# Side-chain replacements in a minibinder against a Streptomyces DUF192 protein

The target is a DUF192 domain-containing protein from Streptomyces.

Target sequence: MGWRDGTGTLRVGDGEAGGPGAFPVEVPVEIAASYRTRARGLLGRDGIDGAMLLTPCGSVHTFRMRFAIDVAYLDRRLRVIAVVPGMRPGRLGLPRPRARHVLEAEAGALERWGVRPGVRLVVDAPVTG

Starting binder sequence: SEEVDRLVAEVYIKVVFKALRENPHPERINFFKDDETGEWFLEIGGKTIPLTREKLREILAEE

Structure prediction before any mutation:
Amino acid sequence: MGWRDGTGTLRVGDGEAGGPGAFPVEVPVEIAASYRTRARGLLGRDGIDGAMLLTPCGSVHTFRMRFAIDVAYLDRRLRVIAVVPGMRPGRLGLPRPRARHVLEAEAGALERWGVRPGVRLVVDAPVTG
Amino acid sequence: SEEVDRLVAEVYIKVVFKALRENPHPERINFFKDDETGEWFLEIGGKTIPLTREKLREILAEE
Repeated sequence: MGWRDGTGTLRVGDGEAGGPGAFPVEVPVEIAASYRTRARGLLGRDGIDGAMLLTPCGSVHTFRMRFAIDVAYLDRRLRVIAVVPGMRPGRLGLPRPRARHVLEAEAGALERWGVRPGVRLVVDAPVTG
Repeated sequence: SEEVDRLVAEVYIKVVFKALRENPHPERINFFKDDETGEWFLEIGGKTIPLTREKLREILAEE
């Protein structure tokens, strides 16, 4: 399944079904799937509401960015491999061999949403085909 | 493989810092693995370059 550029909903959960008071976090997500959109990323912006999912993507840098971001590396099934919180402009996030997607959000956002290593994400967005 | 993955990390650092020296717009650099084949790719300057073991060693050997 392949996404295309567009918008959708990111859902964050712990994988528990039907627990009392359990409610998946739902936030807007922008899908950066084309080369042009992935290359641009969040450059030229002063913030983002929700998150951006870059796919395919295995590395990140923040040179020329205007604000700090939280970064999550995700495997092919959208499981969080690692989170780099509060990456200030001018930093490198090394490529990770198991990463197939990168999720970017404003600093502090991923923690608030419960995005941490081991968590599986759900992305509901337009697909190709 | 693991050897290729380690070389990719070294190449990433080299490529990013070279781009910063030569061009103020490094936003066009992306390293990723293709999900089906497991091959690494470098996206830079509108090009997508397969990062074979040979290619990685060529880049690391550049002055």

All structures here are predicted, and every binding outcome is computed from them rather than measured.

(1) E43W: a far worse predicted binder than the starting design, which serves as the reference until a mutant surpasses it. Glu43, on the binder's second strand, lies against target Tyr35 and forms a salt bridge with target Arg38. With tryptophan there, the binder cannot be placed reliably on the target. The added bulk, the loss of a polar partner for the arginine, or both may be responsible.

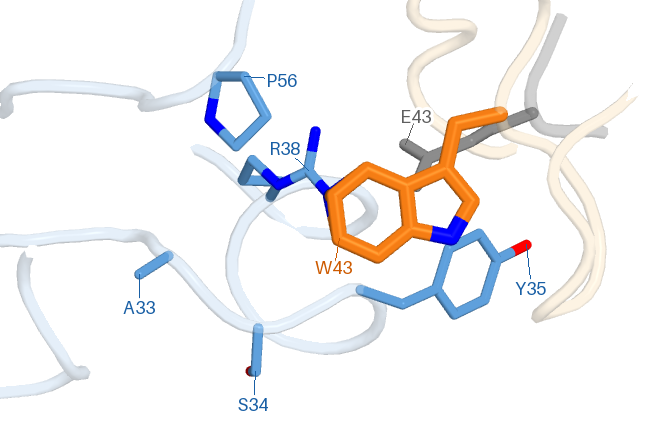
E43W beside target Tyr35, Arg38 and Pro56, with the old side chain in gray, the new one in orange and target residues in blue. Dashes in these pictures mark polar contacts in a single prediction; the description keeps to bonds found in a majority of the models.

(2) With Y12K in place, the binder is predicted to underperform the reference. Tyr12, on the first helix, rests against target Ser59, Leu92, Leu94 and Pro95 and hydrogen-bonds to the backbone of target Val60. Lysine gives up Leu94 but adds hydrogen bonds to target Ser59 and the Gly93 backbone, while binder Arg28 gains a salt bridge to target Glu104. These gains may not repay the cost of placing a charge in partly nonpolar surroundings.

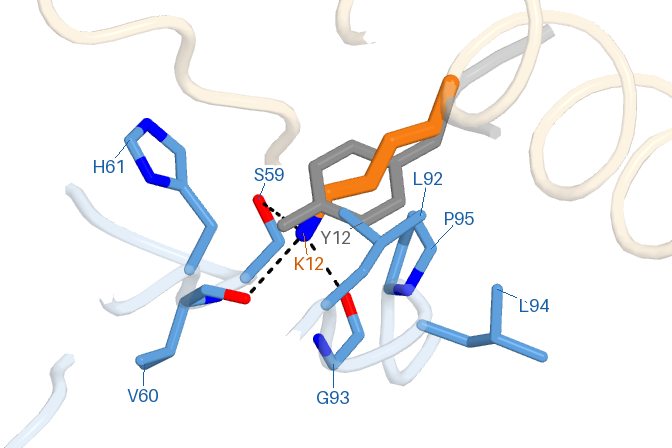
Y12K among target Ser59, Val60, Leu92, Gly93, Leu94 and Pro95.

(3) The replacement considered here is G46I: predicted binding worsens. The backbone of Gly46, in a binder loop, hydrogen-bonds to target Tyr35, whereas isoleucine only grazes that residue. Binder Asp35 gains a salt bridge to target Arg76, to no net benefit. Glycine can adopt backbone angles that strain other residues, and the loop may depend on this freedom.

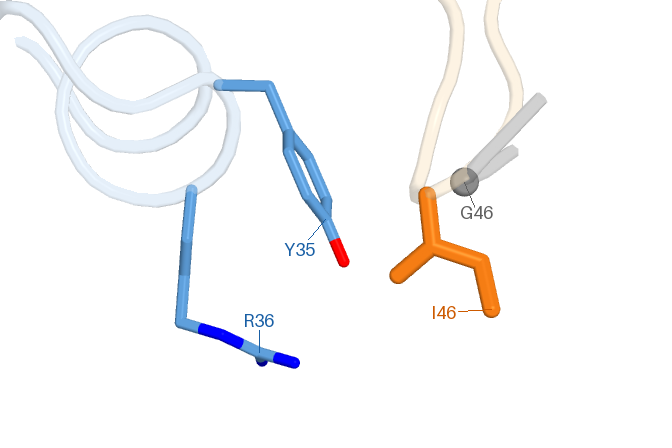
G46I near target Tyr35 and Arg36.

(4) E27Q: essentially no change in predicted binding. Glu27, in the loop before the binder's first strand, touches target Leu43, while glutamine makes only a glancing contact with target His61. The glutamate has no salt bridge to the target, which may explain why its charge is dispensable. The reference keeps Glu27.

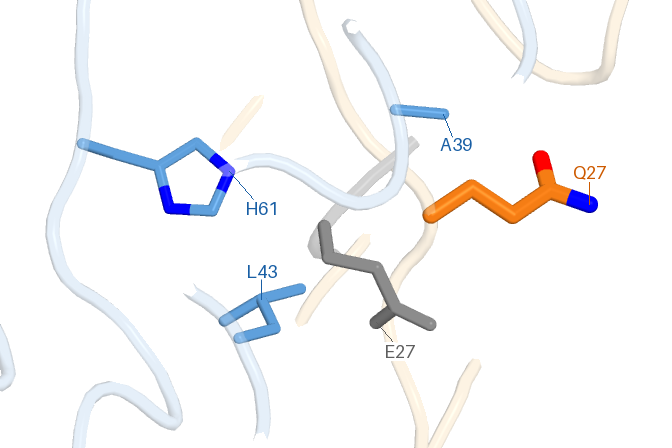
E27Q with target Ala39, Leu43 and His61.

(5) With V8S in place, the binder is predicted to fall far below the reference. Val8, on the first helix, sits against target Pro95, and the serine mutant yields no trustworthy bound arrangement. A small polar side chain is probably a poor cover for the nonpolar proline ring, and it may also weaken the binder's own helix packing.

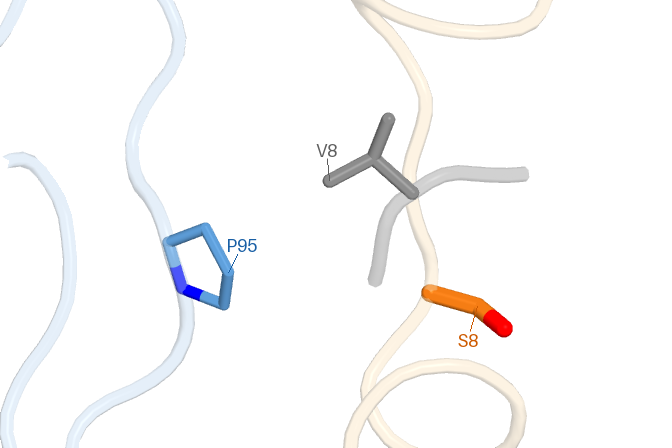
V8S beside target Pro95, with the mutant laid onto the earlier design's pose.

(6) In the case of L42M, predicted binding improves greatly, and the mutant becomes the reference. Neither leucine nor methionine at this second-strand position keeps up any contact with the target. Elsewhere, binder Arg28 gains a backbone-to-backbone hydrogen bond with target Ala39 and a salt bridge with target Glu104. The flexible methionine may repack the binder so that this loop sits better, although any such effect is indirect.

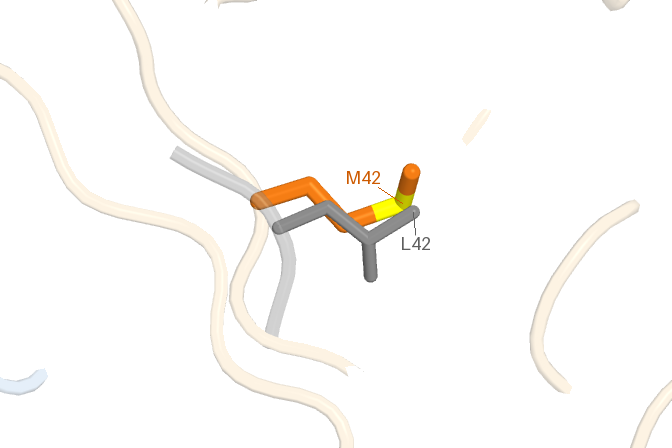
L42M, with no target residue near enough to be drawn.

(7) G46Q: a worse predicted binder. Glutamine preserves the loop's backbone hydrogen bond to target Tyr35 and adds packing against that residue, so the contacts do not account for the decline. Since isoleucine also fares poorly here, a conformational preference for glycine is the simplest inference.

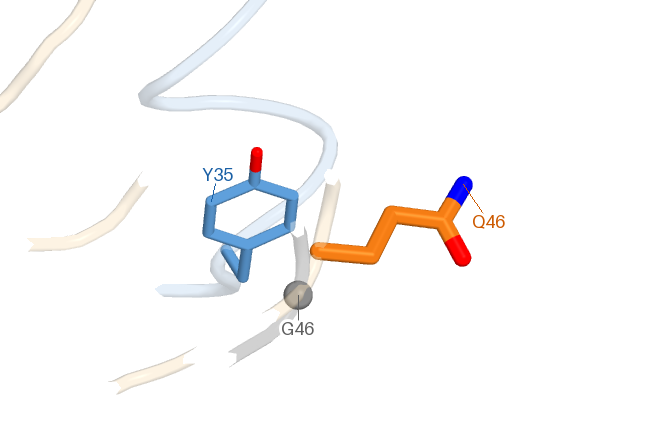
G46Q next to target Tyr35.

(8) With Y12K in place, now alongside Met42, the binder is again predicted to trail the reference. Lysine makes the same contacts as before, lacking the tyrosine's packing on target Leu94 and the hydrogen bond that the tyrosine now makes to the target His61 backbone. Binder Asn30 also loses its bond to the backbone of target Gly58. A penalty in both backgrounds suggests that lysine itself suits the site poorly.

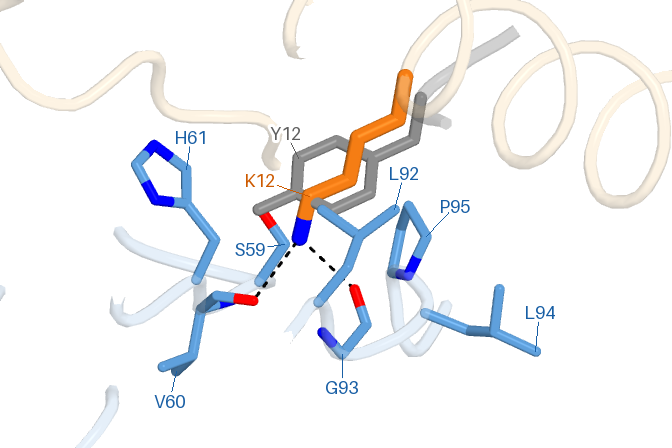
Y12K with target Ser59, Val60, His61, Gly93 and Leu94.

(9) For the pair V16F/E27W, predicted binding worsens. On the first helix, phenylalanine meets the same target residues as valine: His61, Phe63 and Leu92. In the loop, Glu27 hydrogen-bonds to target Tyr35 and lies against Ala39, whereas tryptophan merely brushes target Ala39 and His61. Binder Arg28 trades its bonds to target Ala39 and Glu104 for a backbone hydrogen bond to Tyr35, and binder Tyr12 loses its bond to target Val60. The extra bulk may displace the loop, but neither replacement can be blamed alone.

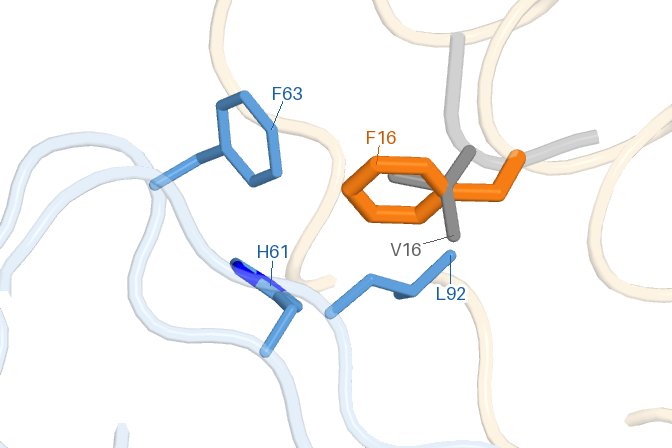
V16F beside target His61, Phe63 and Leu92.

(10) Y12H: a weaker binder in the prediction. Histidine stays against target Ser59 and Pro95 but loses the tyrosine's packing on target Leu92 and Leu94 and its hydrogen bonds to the Val60 and His61 backbone. Binder Glu27 also leaves target Ala39. The smaller ring appears unable to reach both the leucines and the backbone, despite being aromatic.

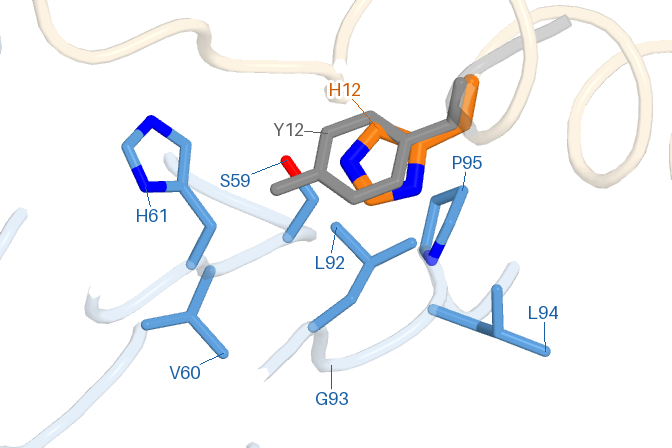
Y12H among target Ser59, Val60, His61, Leu92, Leu94 and Pro95.

(11) With I13V in place, the binder is predicted to roughly match the reference. Ile13, on the first helix, touches target Leu92 and Leu94, while the shorter valine reaches only Leu92. This position's contact with Leu94 therefore seems to contribute little. Ile13 is retained.

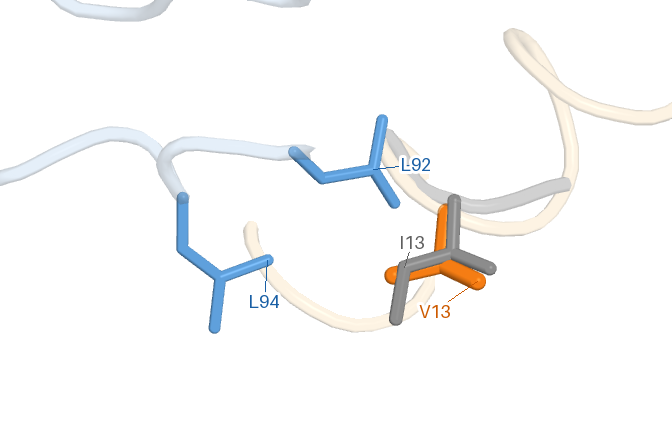
I13V near target Leu92 and Leu94.

(12) The replacement examined here is I44F: predicted binding improves, and Phe44 joins Met42 in the reference. Both isoleucine and phenylalanine at this second-strand position only skim target Tyr35, so the contacts leave the gain unexplained. Better packing within the binder is one possibility.

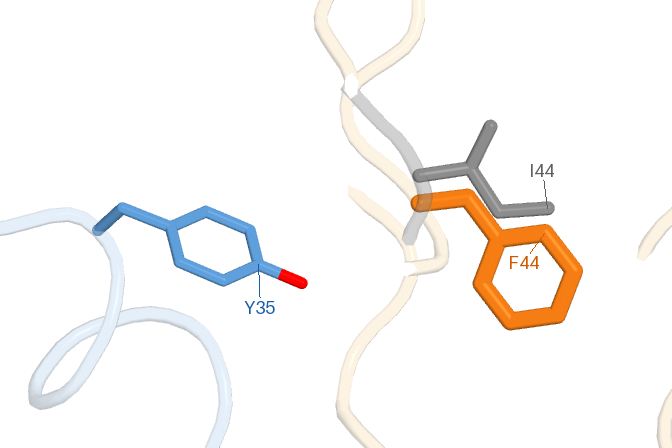
I44F with target Tyr35.

(13) I13A/F17G: a far worse predicted binder. In the reference, these first-helix residues cover target Leu92, Leu94 and Phe63. Alanine scarcely reaches Leu92, and glycine has no lasting contact. Binder Tyr12 also parts from target Leu92, and binder Glu27 loses a backbone hydrogen bond to target His61. Uncovering the hydrophobic patch is a likely cause, and glycine may also destabilize the helix, but the two replacements are not tested separately.

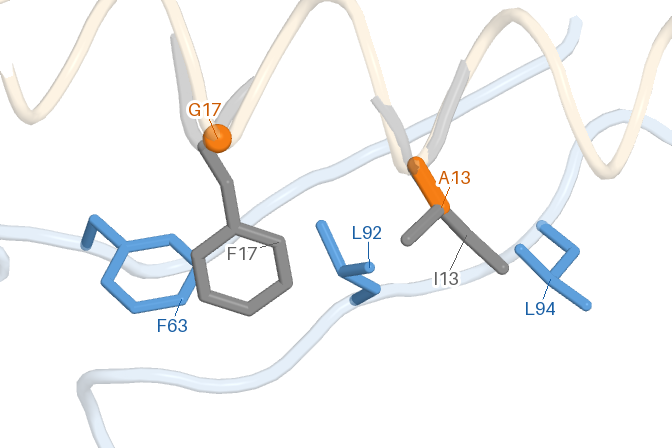
I13A/F17G facing target Phe63, Leu92 and Leu94.

(14) With E39V/E43Q in place, the binder is predicted to outperform the reference, and both second-strand replacements are carried forward. Position 39 has no stable target contact before or after. Gln43 still lies against target Tyr35 and holds target Arg38 by a hydrogen bond instead of a salt bridge. Binder Arg28 gains contact with target Leu54, and the backbone of binder Ile29 switches its hydrogen bond from target Ser59 to His61. Binder Glu27 and Asn30 lose bonds to target His61 and Pro56, respectively. A charge at position 43 seems unnecessary, and valine may steady the strand, but the gain belongs to the pair.

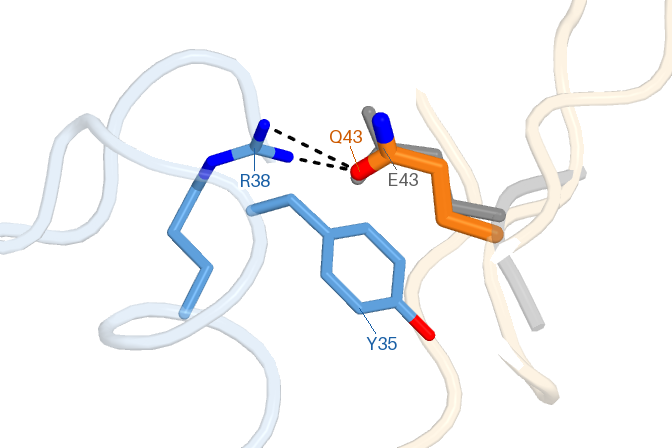
E43Q beside target Tyr35 and Arg38.

(15) As for F32V, predicted binding holds about level. Phe32, on the first strand, covers target Pro56 and Cys57, while valine covers Cys57 and Gly58. The neighboring loop and strand contacts revert to their arrangement before E39V/E43Q, and binder Tyr12 loses target Leu92. A smaller nonpolar side chain appears sufficient here, though the reference keeps Phe32.

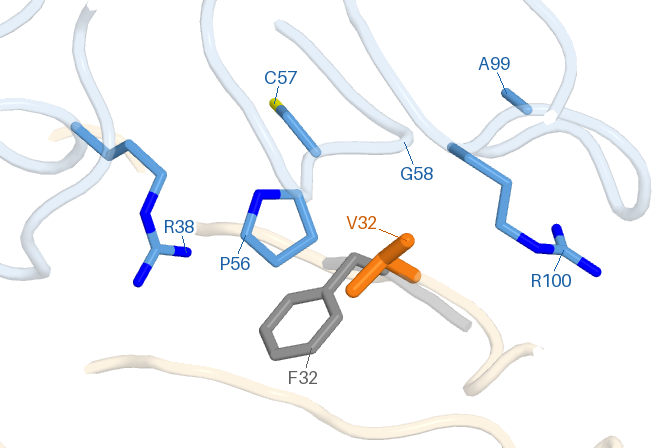
F32V near target Pro56, Cys57 and Gly58.

(16) Y12I/D35E: a much weaker predicted binder. Isoleucine retains only target Leu92 and Pro95, and its side chain cannot make the tyrosine's hydrogen bonds. Binder Val8 and Phe31 lose target Pro95 and binder Ile13 loses target Leu94, although binder Ala9 and Phe31 pick up target Pro95 and Ser59, respectively. In the loop between the strands, Glu35 keeps the aspartate's salt bridge to target Arg100 and adds another to Arg76. The losses cast suspicion on Y12I, without isolating it.

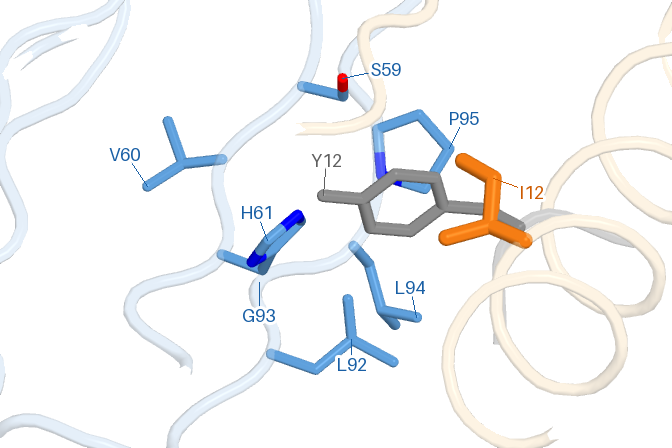
Y12I among target Ser59, Val60, His61, Leu92, Leu94 and Pro95.

(17) With Y12Q in place, the binder is predicted to perform about as well as the reference, which keeps Tyr12. Glutamine retains target Leu92 and Pro95, gives up the tyrosine's other contacts, and hydrogen-bonds to the backbone of target Gly93. Binder Leu20, Asn30 and Phe31 gain contacts with target Arg64, Cys57 and Ser59, respectively, while binder Ile13 loses target Leu94. The site may thus favor an uncharged side chain that both packs and bonds to the target backbone. Lysine makes such bonds but is charged, and histidine and isoleucine make none.

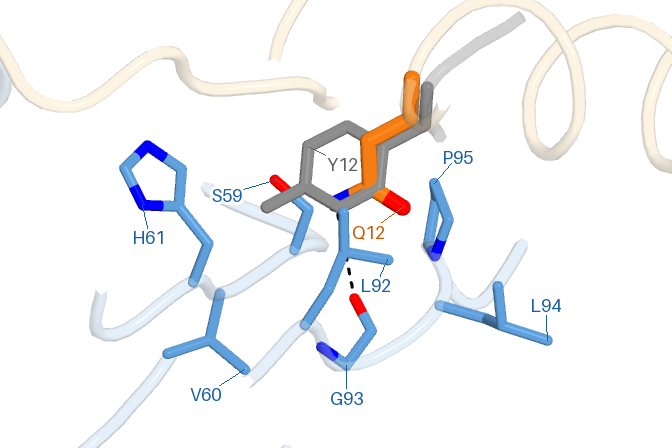
Y12Q with target Ser59, Leu92, Gly93, Leu94 and Pro95.

(18) The pair considered here is R28V/N30L: predicted binding worsens. In the loop, valine keeps the backbone bond and packing with target Ala39 and touches Leu43, but loses the arginine's contacts with target Leu54, Ser59, Val60 and Glu104. On the first strand, leucine lies against target Tyr35 and Arg38, where asparagine hydrogen-bonds to the Arg38 backbone. Binder Ile29 also loses its bond to target His61. Taken together, the nonpolar side chains seem a poor exchange for the salt bridge and hydrogen bonds.

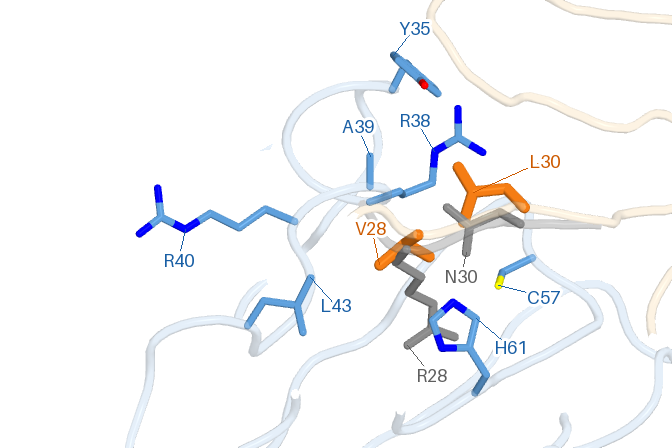
R28V/N30L beside target Tyr35, Arg38, Ala39, Leu43 and His61.

(19) K33Q/Q43Y: a far worse binder by prediction. Lys33, on the first strand, rests on target Pro97, whereas glutamine only grazes the target from Pro97 to Arg100. Tyr43 lies against target Tyr35 and Arg38 but lacks the glutamine's hydrogen bond to Arg38. Binder Arg28 shifts from target Leu54 and Ser59 to Leu43 and His61, and binder Tyr12 loses target Leu92. The result echoes E43W and suggests that large aromatics fit position 43 poorly, although K33Q may contribute.

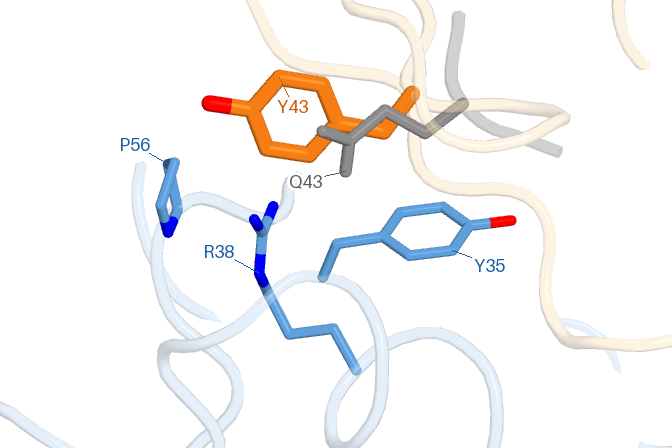
Q43Y near target Tyr35, Arg38 and Pro56.

The best design overall carries E39V/L42M/E43Q/I44F. Its interface is modelled with confidence, and it is predicted to bind far better than the starting design.

Final binder sequence: SEEVDRLVAEVYIKVVFKALRENPHPERINFFKDDETGVWFMQFGGKTIPLTREKLREILAEE

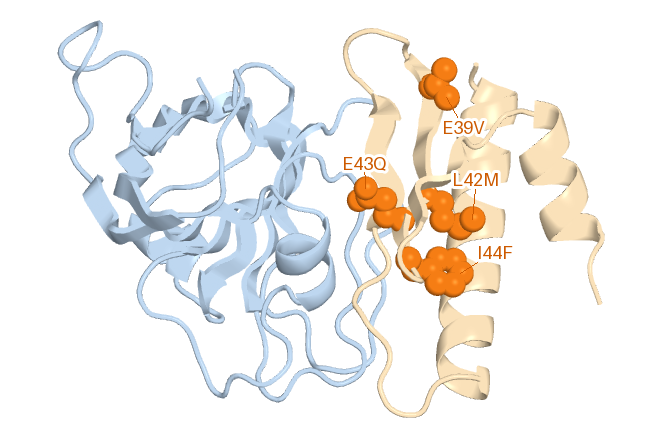
The whole final complex, with the target in pale blue, the binder in pale orange and the side chains that differ from the start as orange spheres.

The predictions favor a binder that covers the target's Phe63, Leu92, Leu94, Pro95 and Pro97 with nonpolar side chains, here Val8, Ile13, Val16, Phe17, Leu20, Phe31 and Trp40, while the Phe31 backbone pairs with target Gly58 and Ser59. Within this patch, binder position 12 does best with tyrosine or glutamine, both neutral and able to hydrogen-bond to the target backbone. Valine is tolerated at positions 13 and 32.

Around the patch, the favored design matches polar groups: binder Arg28 with target Glu104, binder Asp35 with target Arg100, and binder Asn30 and Gln43 with target Arg38. It also keeps Gly46 and carries Met42 and Phe44, which help despite having little or no target contact.

The predictions disfavor serine at binder position 8, lysine or histidine at 12, tryptophan at 43, and isoleucine or glutamine at 46. On the weaker evidence of paired replacements, they also argue against stripping the side chains at 13 and 17, enlarging 16 and 27, making 28 and 30 nonpolar, and placing isoleucine at 12 or tyrosine at 43.